Mutating a minibinder against the GMP synthase ATP-PPase domain

This site asks a binder to cover a patch of aliphatic and aromatic side chains while also accommodating the acids, bases and polar loops around it. Burying the oily surface is favorable, but burying a neighboring charge without a partner is costly. The target is the ATP-PPase domain of glutamine-hydrolyzing GMP synthase from Petrotoga mobilis.

Target sequence: WTLMDFVENKIKEIKDTIGDKKAIIALSGGVDSSVAAVLTHRAIGNNLKAIFVNHGFLRMNEVEEVESTFRDYMGLNLTTVDAQERFLSKLKGVTDPEQKRKIIGEEFIRVFEQEAKKEEGCEYLIQGTIYSDVIESAKSGKKTFKIKSHHNVGGLPEDIDLKIVEPLKELFKDEVRSVGEILGLPREILYR

The starting design is a 63-residue helical minibinder whose long first helix makes most of the contacts.

Starting sequence: DEEEEERRLRILAIRFAVFRNFLPSIDPAFAQMSAEEQARDFLSAMGFDPDDDDLVDALLNYR

All structures and binding outcomes described here are computed, and none is measured. Each candidate is made from, and compared with, the parent sequence, meaning the best design so far. Mutations are always in the binder, and target residues are marked as such.

1. Arg8→Ile + Phe48→Gln + Asp54→Gly ranks worse than the starting design. In helix 1, position 8 trades a salt bridge with target Glu158 for nonpolar contact with target Ile147 and Leu156. Loop residue 48 moves from target His151 to a hydrogen bond with the backbone of target Lys148, and Gly54 keeps little contact with target Phe145. The loss cannot be assigned to one mutation.

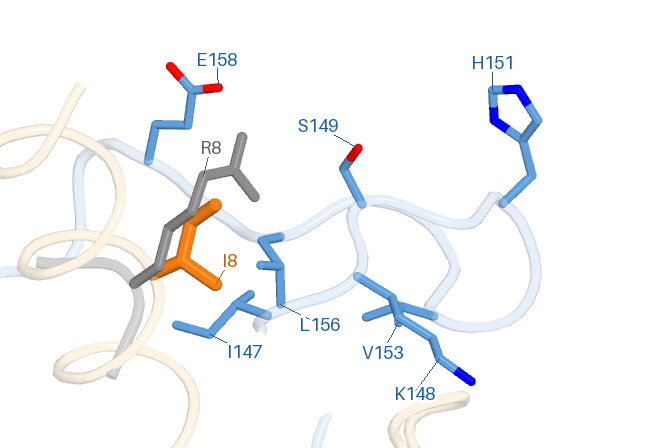
Arg8→Ile near target Ile147, Leu156 and Glu158, with the old side chain gray, the new one orange and target residues blue. Each close-up shows one of several predicted models, with close polar atoms joined by dashes; a bond that most other predictions lack is treated as absent in the text.

2. Glu5→Asp leaves predicted binding about the same, and the parent sequence stays. Glutamate in helix 1 rests against target Lys146, whereas the shorter aspartate hardly reaches it. That contact appears to contribute little.

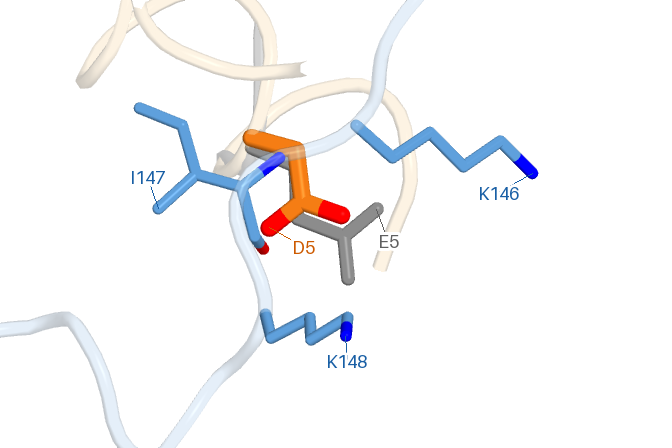
Glu5→Asp beside target Lys146, Ile147 and Lys148.

3. Leu23→Met + Asp52→Asn + Asn61→Arg is predicted to bind more tightly and becomes the parent sequence. Leu23 lies against target Arg101, but the flexible methionine reaches target Ile104 and Phe108, plausibly better partners for a nonpolar side chain. Position 52 has no lasting contact in either form, and Arg61 hydrogen-bonds to the backbone of target Ser140, a residue that Asn61 also engages. Binder Arg20 gains a salt bridge with target Asp133. Which mutation supplies the improvement is unresolved.

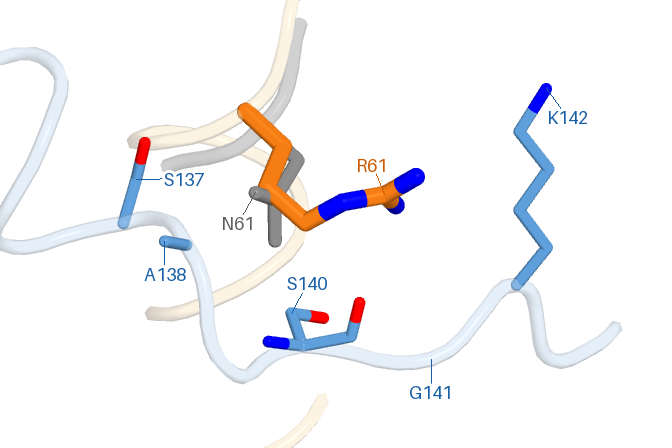
Asn61→Arg beside target Ser137, Ser140 and Lys142.

4. With Ala45→Val, computed binding goes down. This helix 3 position leaves target Arg101 for target Lys102, Gly105 and Glu106, while binder Val18 loses target Ile109 and binder Asn21 no longer rests on target Ala26. The branched side chain may, in this background, disturb the seating of helix 1.

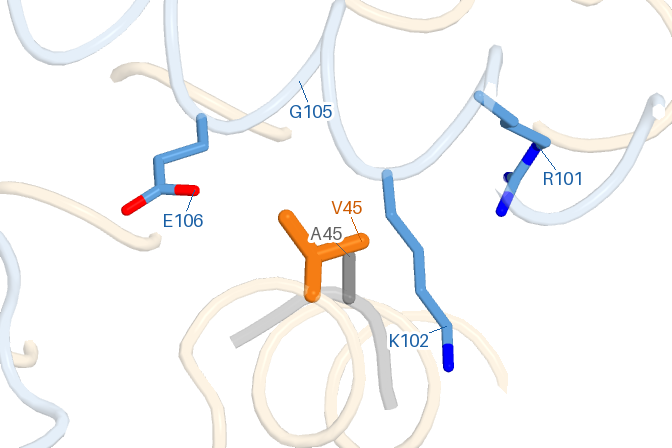
Ala45→Val among target Arg101, Lys102, Gly105 and Glu106.

5. Phe19→Met + Ser44→Asp + Ala45→Val ranks level with the parent sequence and is not kept. Met19 gives up the ring's contact with target Gly105 and only grazes target Ile109, while Asp44 brushes target Lys102. Val45 has the same partners as in candidate 4. The other mutations may offset its cost, though the contacts do not show how.

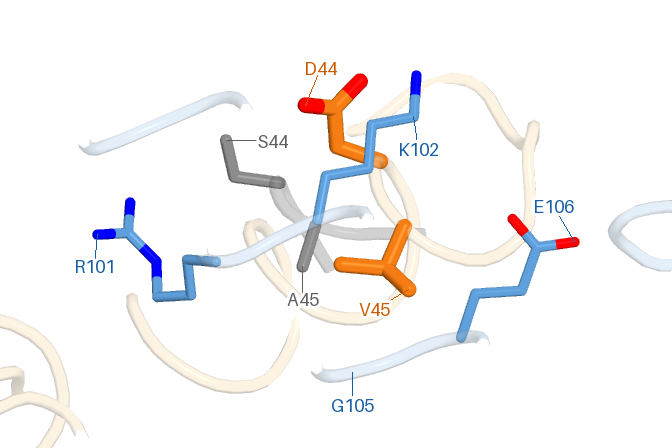
Ala45→Val and Ser44→Asp near target Arg101, Lys102 and Glu106.

6. Predicted binding is far weaker with Arg15→Tyr. The helix 1 arginine lies along target Ile109 and Val153 and forms a salt bridge with target Glu113. Tyrosine still meets target Ile109, reaches target Leu156 and Pro157, and hydrogen-bonds to the glutamate. A rigid, neutral ring seems a poor substitute for a flexible chain ending in a positive charge.

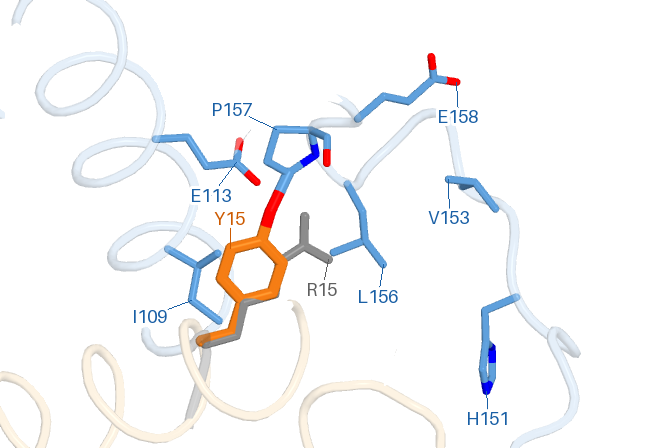
Arg15→Tyr among target Ile109, Glu113, Leu156 and Pro157.

7. Arg15→Asn probably ranks worse. Asparagine touches target Ile109 and Leu156 and hydrogen-bonds to the backbone of target Val153, but the salt bridge with target Glu113 is gone. Although less certain, this result also suggests that the charge pair matters.

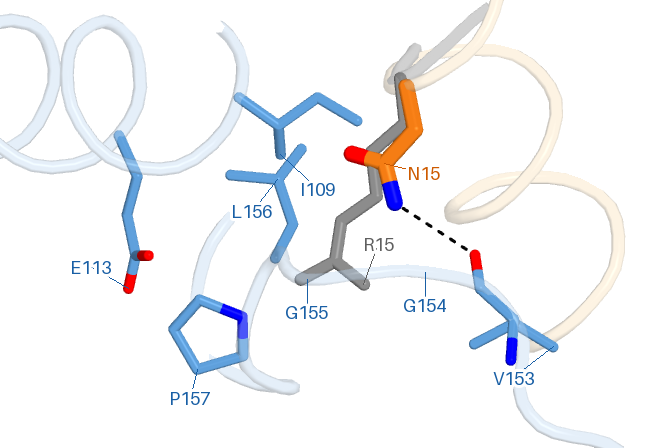
Arg15→Asn among target Ile109, Glu113, Val153 and Leu156.

8. Ala35→Ile + Glu36→Arg + Phe48→Gln makes no clear difference to the ranking and is set aside. In helix 3, Ile35 keeps its backbone hydrogen bond to target Glu136 and now also leans on that residue, while Arg36 brings a positive charge close to target Lys139. Gln48 exchanges contact with target His151 for a hydrogen bond to the backbone of target Lys148. Gains and charge repulsion may cancel, or each may be small.

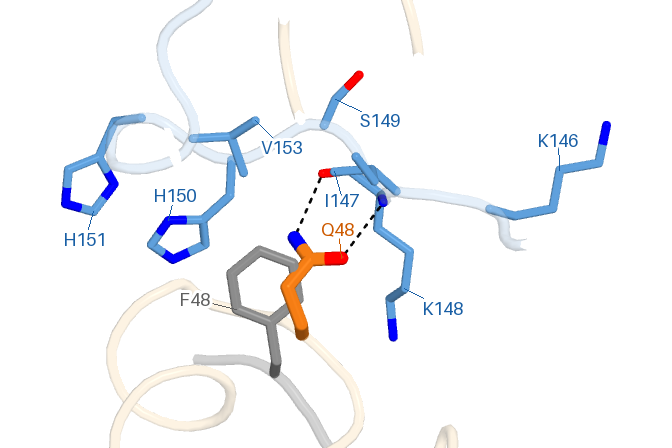
Phe48→Gln beside target Ile147, Lys148 and His151.

9. Computed binding goes down sharply for Arg8→Val + Val18→Arg + Arg61→Glu. The binder can no longer be placed reliably, so its new contacts are unknown. In the parent sequence, Arg8 pairs with target Glu158, Arg61 bonds to the backbone of target Ser140, and Val18 sits against target Ile109 and Phe112. Forcing a large, charged residue into that hydrophobic spot is a likely cause, but it is not tested alone.

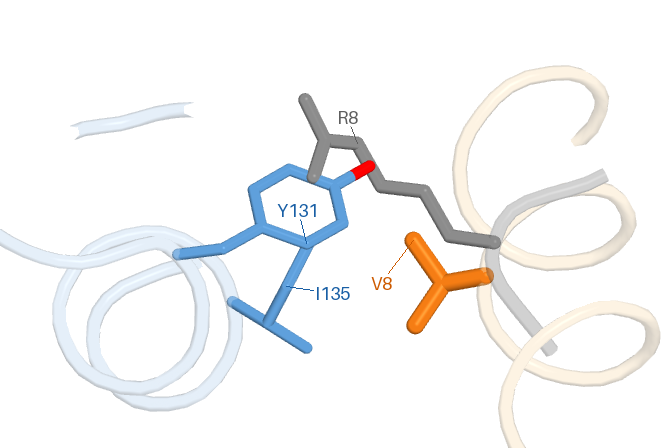
Arg8→Val near target Tyr131 and Ile135, with the old binder laid onto the new pose.

10. Arg63→Gly is predicted to bind more weakly. The terminal arginine lies against target Glu166 and forms a salt bridge with it. Glycine offers almost no contact, and the binder shifts on the target, suggesting that this charge pair helps hold it in position.

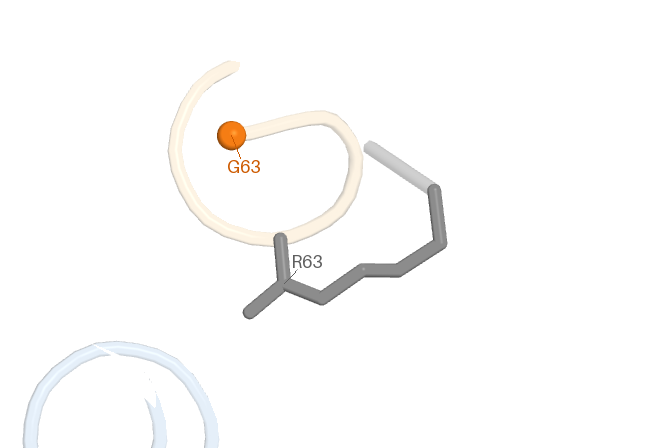
Arg63→Gly, with the old binder laid onto the new pose and no target residue close enough to draw.

11. Ala45→Trp + Asp57→Asn + Arg61→Asn ranks far worse. Tryptophan spreads over target Lys102, Gly105, Glu106 and Ile109. In helix 4, positions 57 and 61 both let go of target Ser140, with Asn57 moving to target Lys139. Crowding at position 45 or a looser hold on the target loop could be responsible.

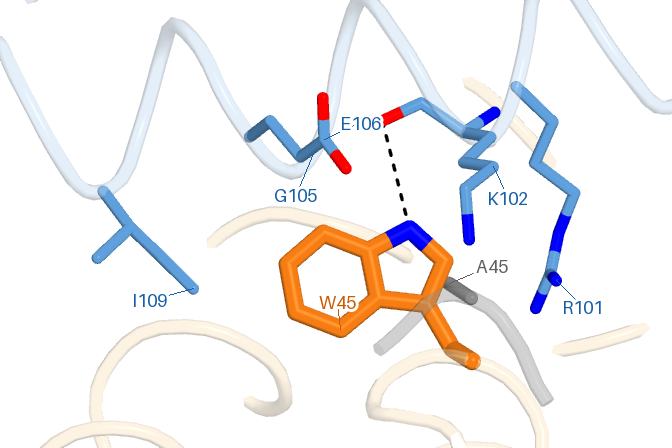
Ala45→Trp among target Lys102, Gly105, Glu106 and Ile109.

12. Computed binding holds steady with Glu36→Tyr, which is not carried forward. The hydrogen bond from this position's backbone to target Glu136 disappears, and the ring makes only glancing contact. Binder Arg8 also loses its salt bridge with target Glu158, so neither interaction looks essential.

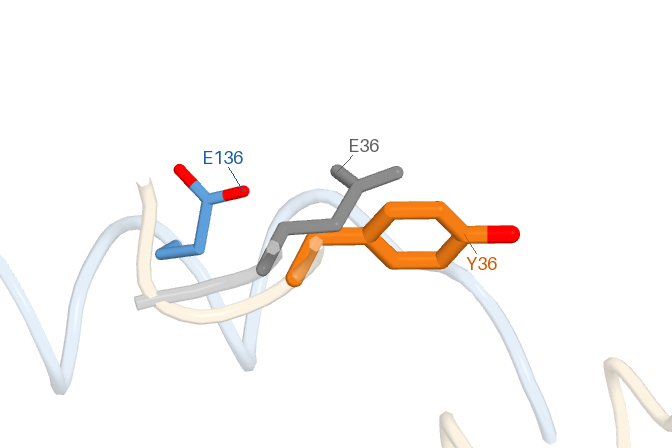
Glu36→Tyr beside target Glu136.

13. Arg20→Tyr makes predicted binding far weaker. The salt bridge from helix 1 to target Asp133 becomes a hydrogen bond from a neutral hydroxyl. Lost charge pairing may contribute, but candidate 5 loses the same bridge without a net penalty, so the ring's shape or bulk may matter too.

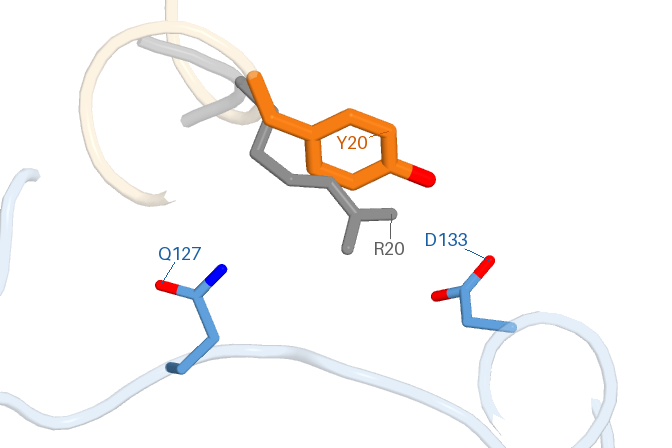
Arg20→Tyr beside target Gln127 and Asp133.

14. Phe48→His ranks better, giving a new parent sequence. Phenylalanine presses against target Ile147 and His151, whereas histidine only skims target Ile147 and Lys148. Binder Ile11 gains contact with target Ile160, and Arg8 loses its bridge to target Glu158. A smaller, more polar ring may suit this largely polar target loop, but the contacts give no clear explanation.

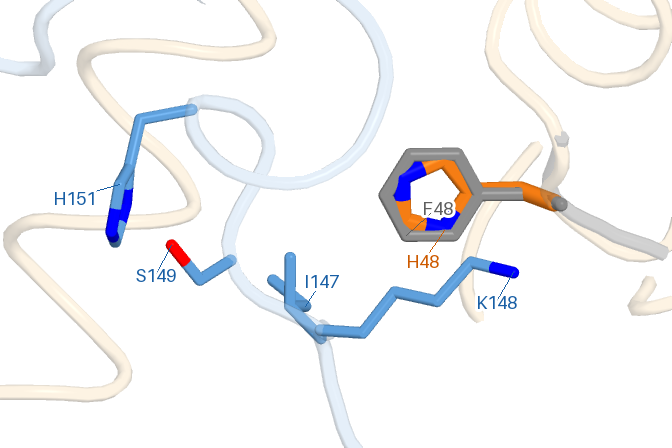
Phe48→His near target Ile147, Lys148, Ser149 and His151.

15. For Ala35→Ile + Ala45→Val + Leu59→Ile, predicted binding is weaker. Ile35 keeps alanine's partners, target Asp133 and Glu136, and position 59 has no stable contact before or after. Val45 again moves from target Arg101 to target Lys102. It is the leading suspect, given its effect alone in candidate 4.

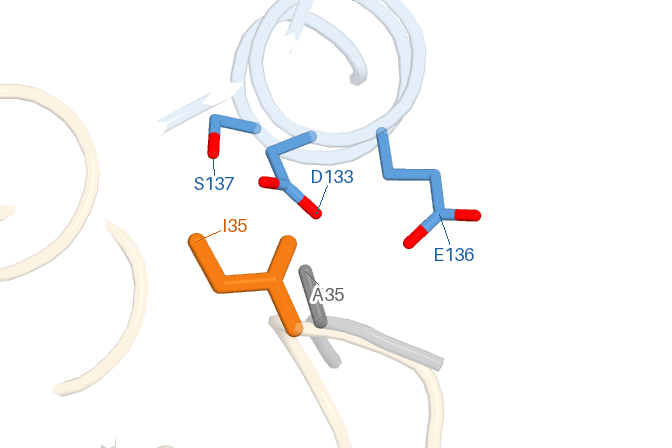
Ala35→Ile beside target Asp133, Glu136 and Ser137.

16. Asp54→Gly ranks about the same, so the parent sequence is unchanged. The helix 4 aspartate rests on target Lys143 and Phe145, and glycine gives up most of that contact. The side chain seems dispensable, although a new contact between binder Leu9 and target Phe145 may compensate.

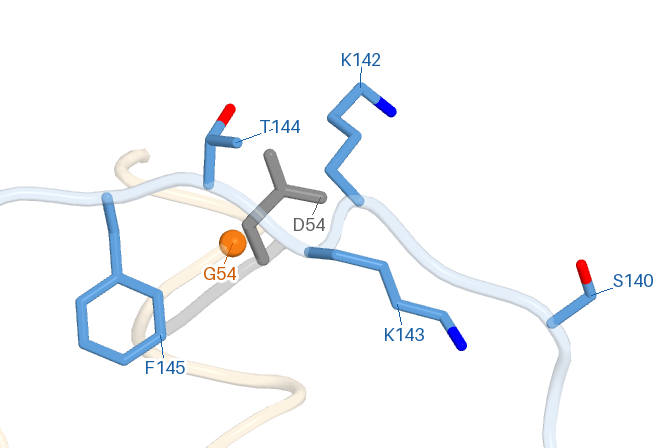
Asp54→Gly near target Lys142, Lys143, Thr144 and Phe145.

17. With Asn21→Thr + Glu36→Arg + Asp54→Gly, computed binding goes up slightly, and all three mutations enter the parent sequence. Thr21 loses asparagine's hydrogen bond to the backbone of target Ala26, but stays against that residue and keeps its own backbone bond to target Ser28. Arg36 hydrogen-bonds to target Ser140, and binder Arg61 gains bonds to the backbone of target Ser137 and Ser140. Gly54 makes little contact and is neutral alone, so the small gain probably involves position 21, position 36 or the combination.

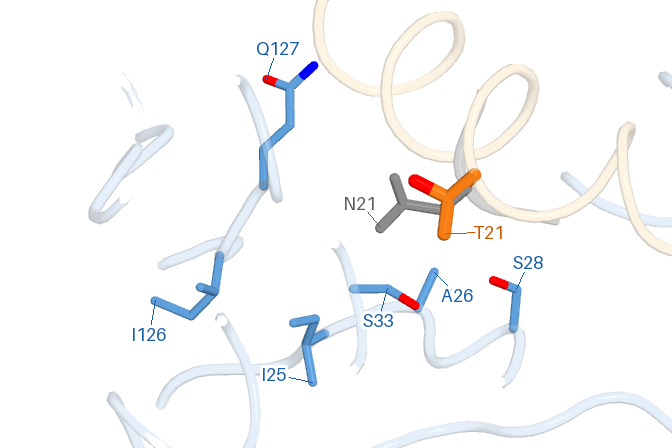
Asn21→Thr among target Ala26, Ser28, Ser33 and Gln127.

18. Ser25→Thr + Ala45→Gln + Met46→Tyr leaves predicted binding essentially unchanged and is not adopted. Thr25 preserves the hydrogen bond to target His55, and Gln45 forms one with target Glu98. Tyr46 gives up target Ile109 but bonds to the backbone of target Lys102 and Glu106. The added hydrogen bonds may only repay the cost of removing water from these polar groups.

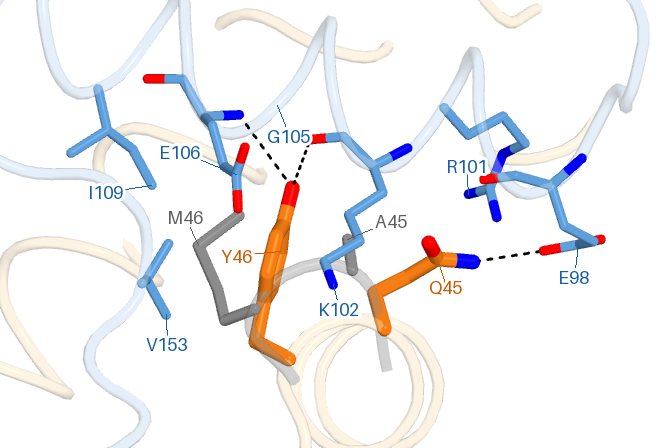
Met46→Tyr and Ala45→Gln near target Glu98, Lys102, Glu106 and Ile109.

19. Arg8→Tyr + Met23→Ile + Met46→Val ranks worse. Tyr8 leaves target Ser149 for target Ile147, His151 and Leu156, while Ile23 retains target Ile104 and Phe108. The short Val46 loses most of methionine's contact with target Glu106, Ile109 and Val153. That gap is a plausible cause, though the other mutations may share the cost.

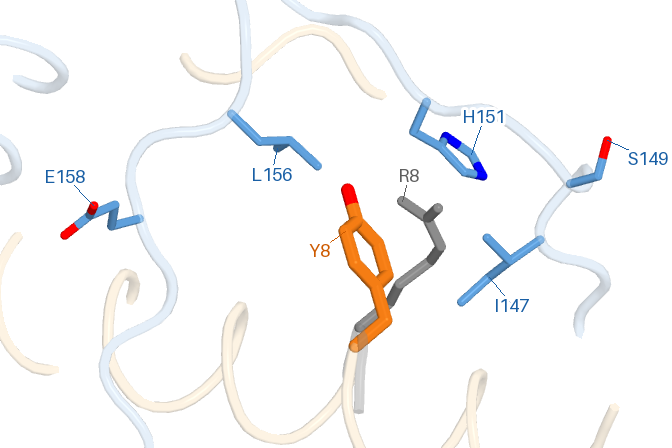
Arg8→Tyr among target Ile147, Ser149, His151 and Leu156.

The best design overall is candidate 17, which carries Asn21→Thr + Leu23→Met + Glu36→Arg + Phe48→His + Asp52→Asn + Asp54→Gly + Asn61→Arg. It ranks far better than the starting design, and its interface is predicted with confidence.

Final sequence: DEEEEERRLRILAIRFAVFRTFMPSIDPAFAQMSAREQARDFLSAMGHDPDNDGLVDALLRYR

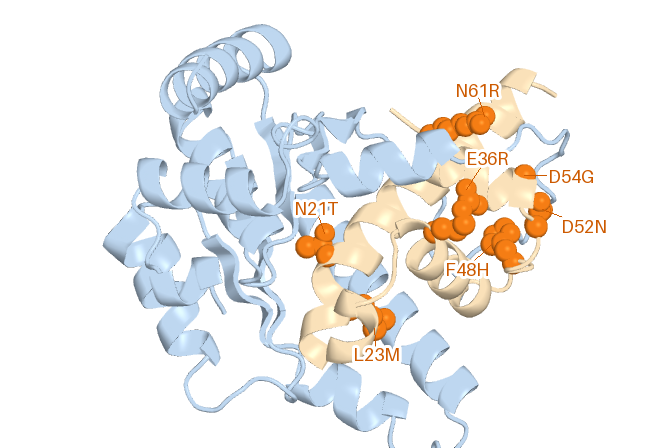
The whole final complex, with the target pale blue, the binder pale orange and side chains that differ from the start as orange spheres.

The predictions favor a binder whose first helix presents a hydrophobic face. Ile14 meets target Leu125, Leu162 and Ile164, while Val18, Phe22, Met23 and Ile26 cover the patch formed by target Ile104, Phe108, Ile109 and Phe112. Met46 extends this surface from helix 3. Support for these nonpolar residues comes from modelled contacts and combined mutations.

Around that face, the predictions favor arginines opposite acids: Arg15 with target Glu113, Arg20 with target Asp133, and Arg63 with target Glu166. Single replacements lower predicted binding at each, most severely with tyrosine at 15 or 20. Histidine is preferred to phenylalanine at 48, and the best design offers hydrogen-bond donors at 36 and 61 to the target around Ser140. Positions 5 and 54 tolerate the shorter side chains tried.

The predictions argue against removing those three arginines and against valine at 45, where alanine is sufficient. With less certainty, because the mutations come in groups, they also disfavor a charge at 18, tryptophan at 45, a short side chain at 46, and aliphatic or aromatic replacements for Arg8.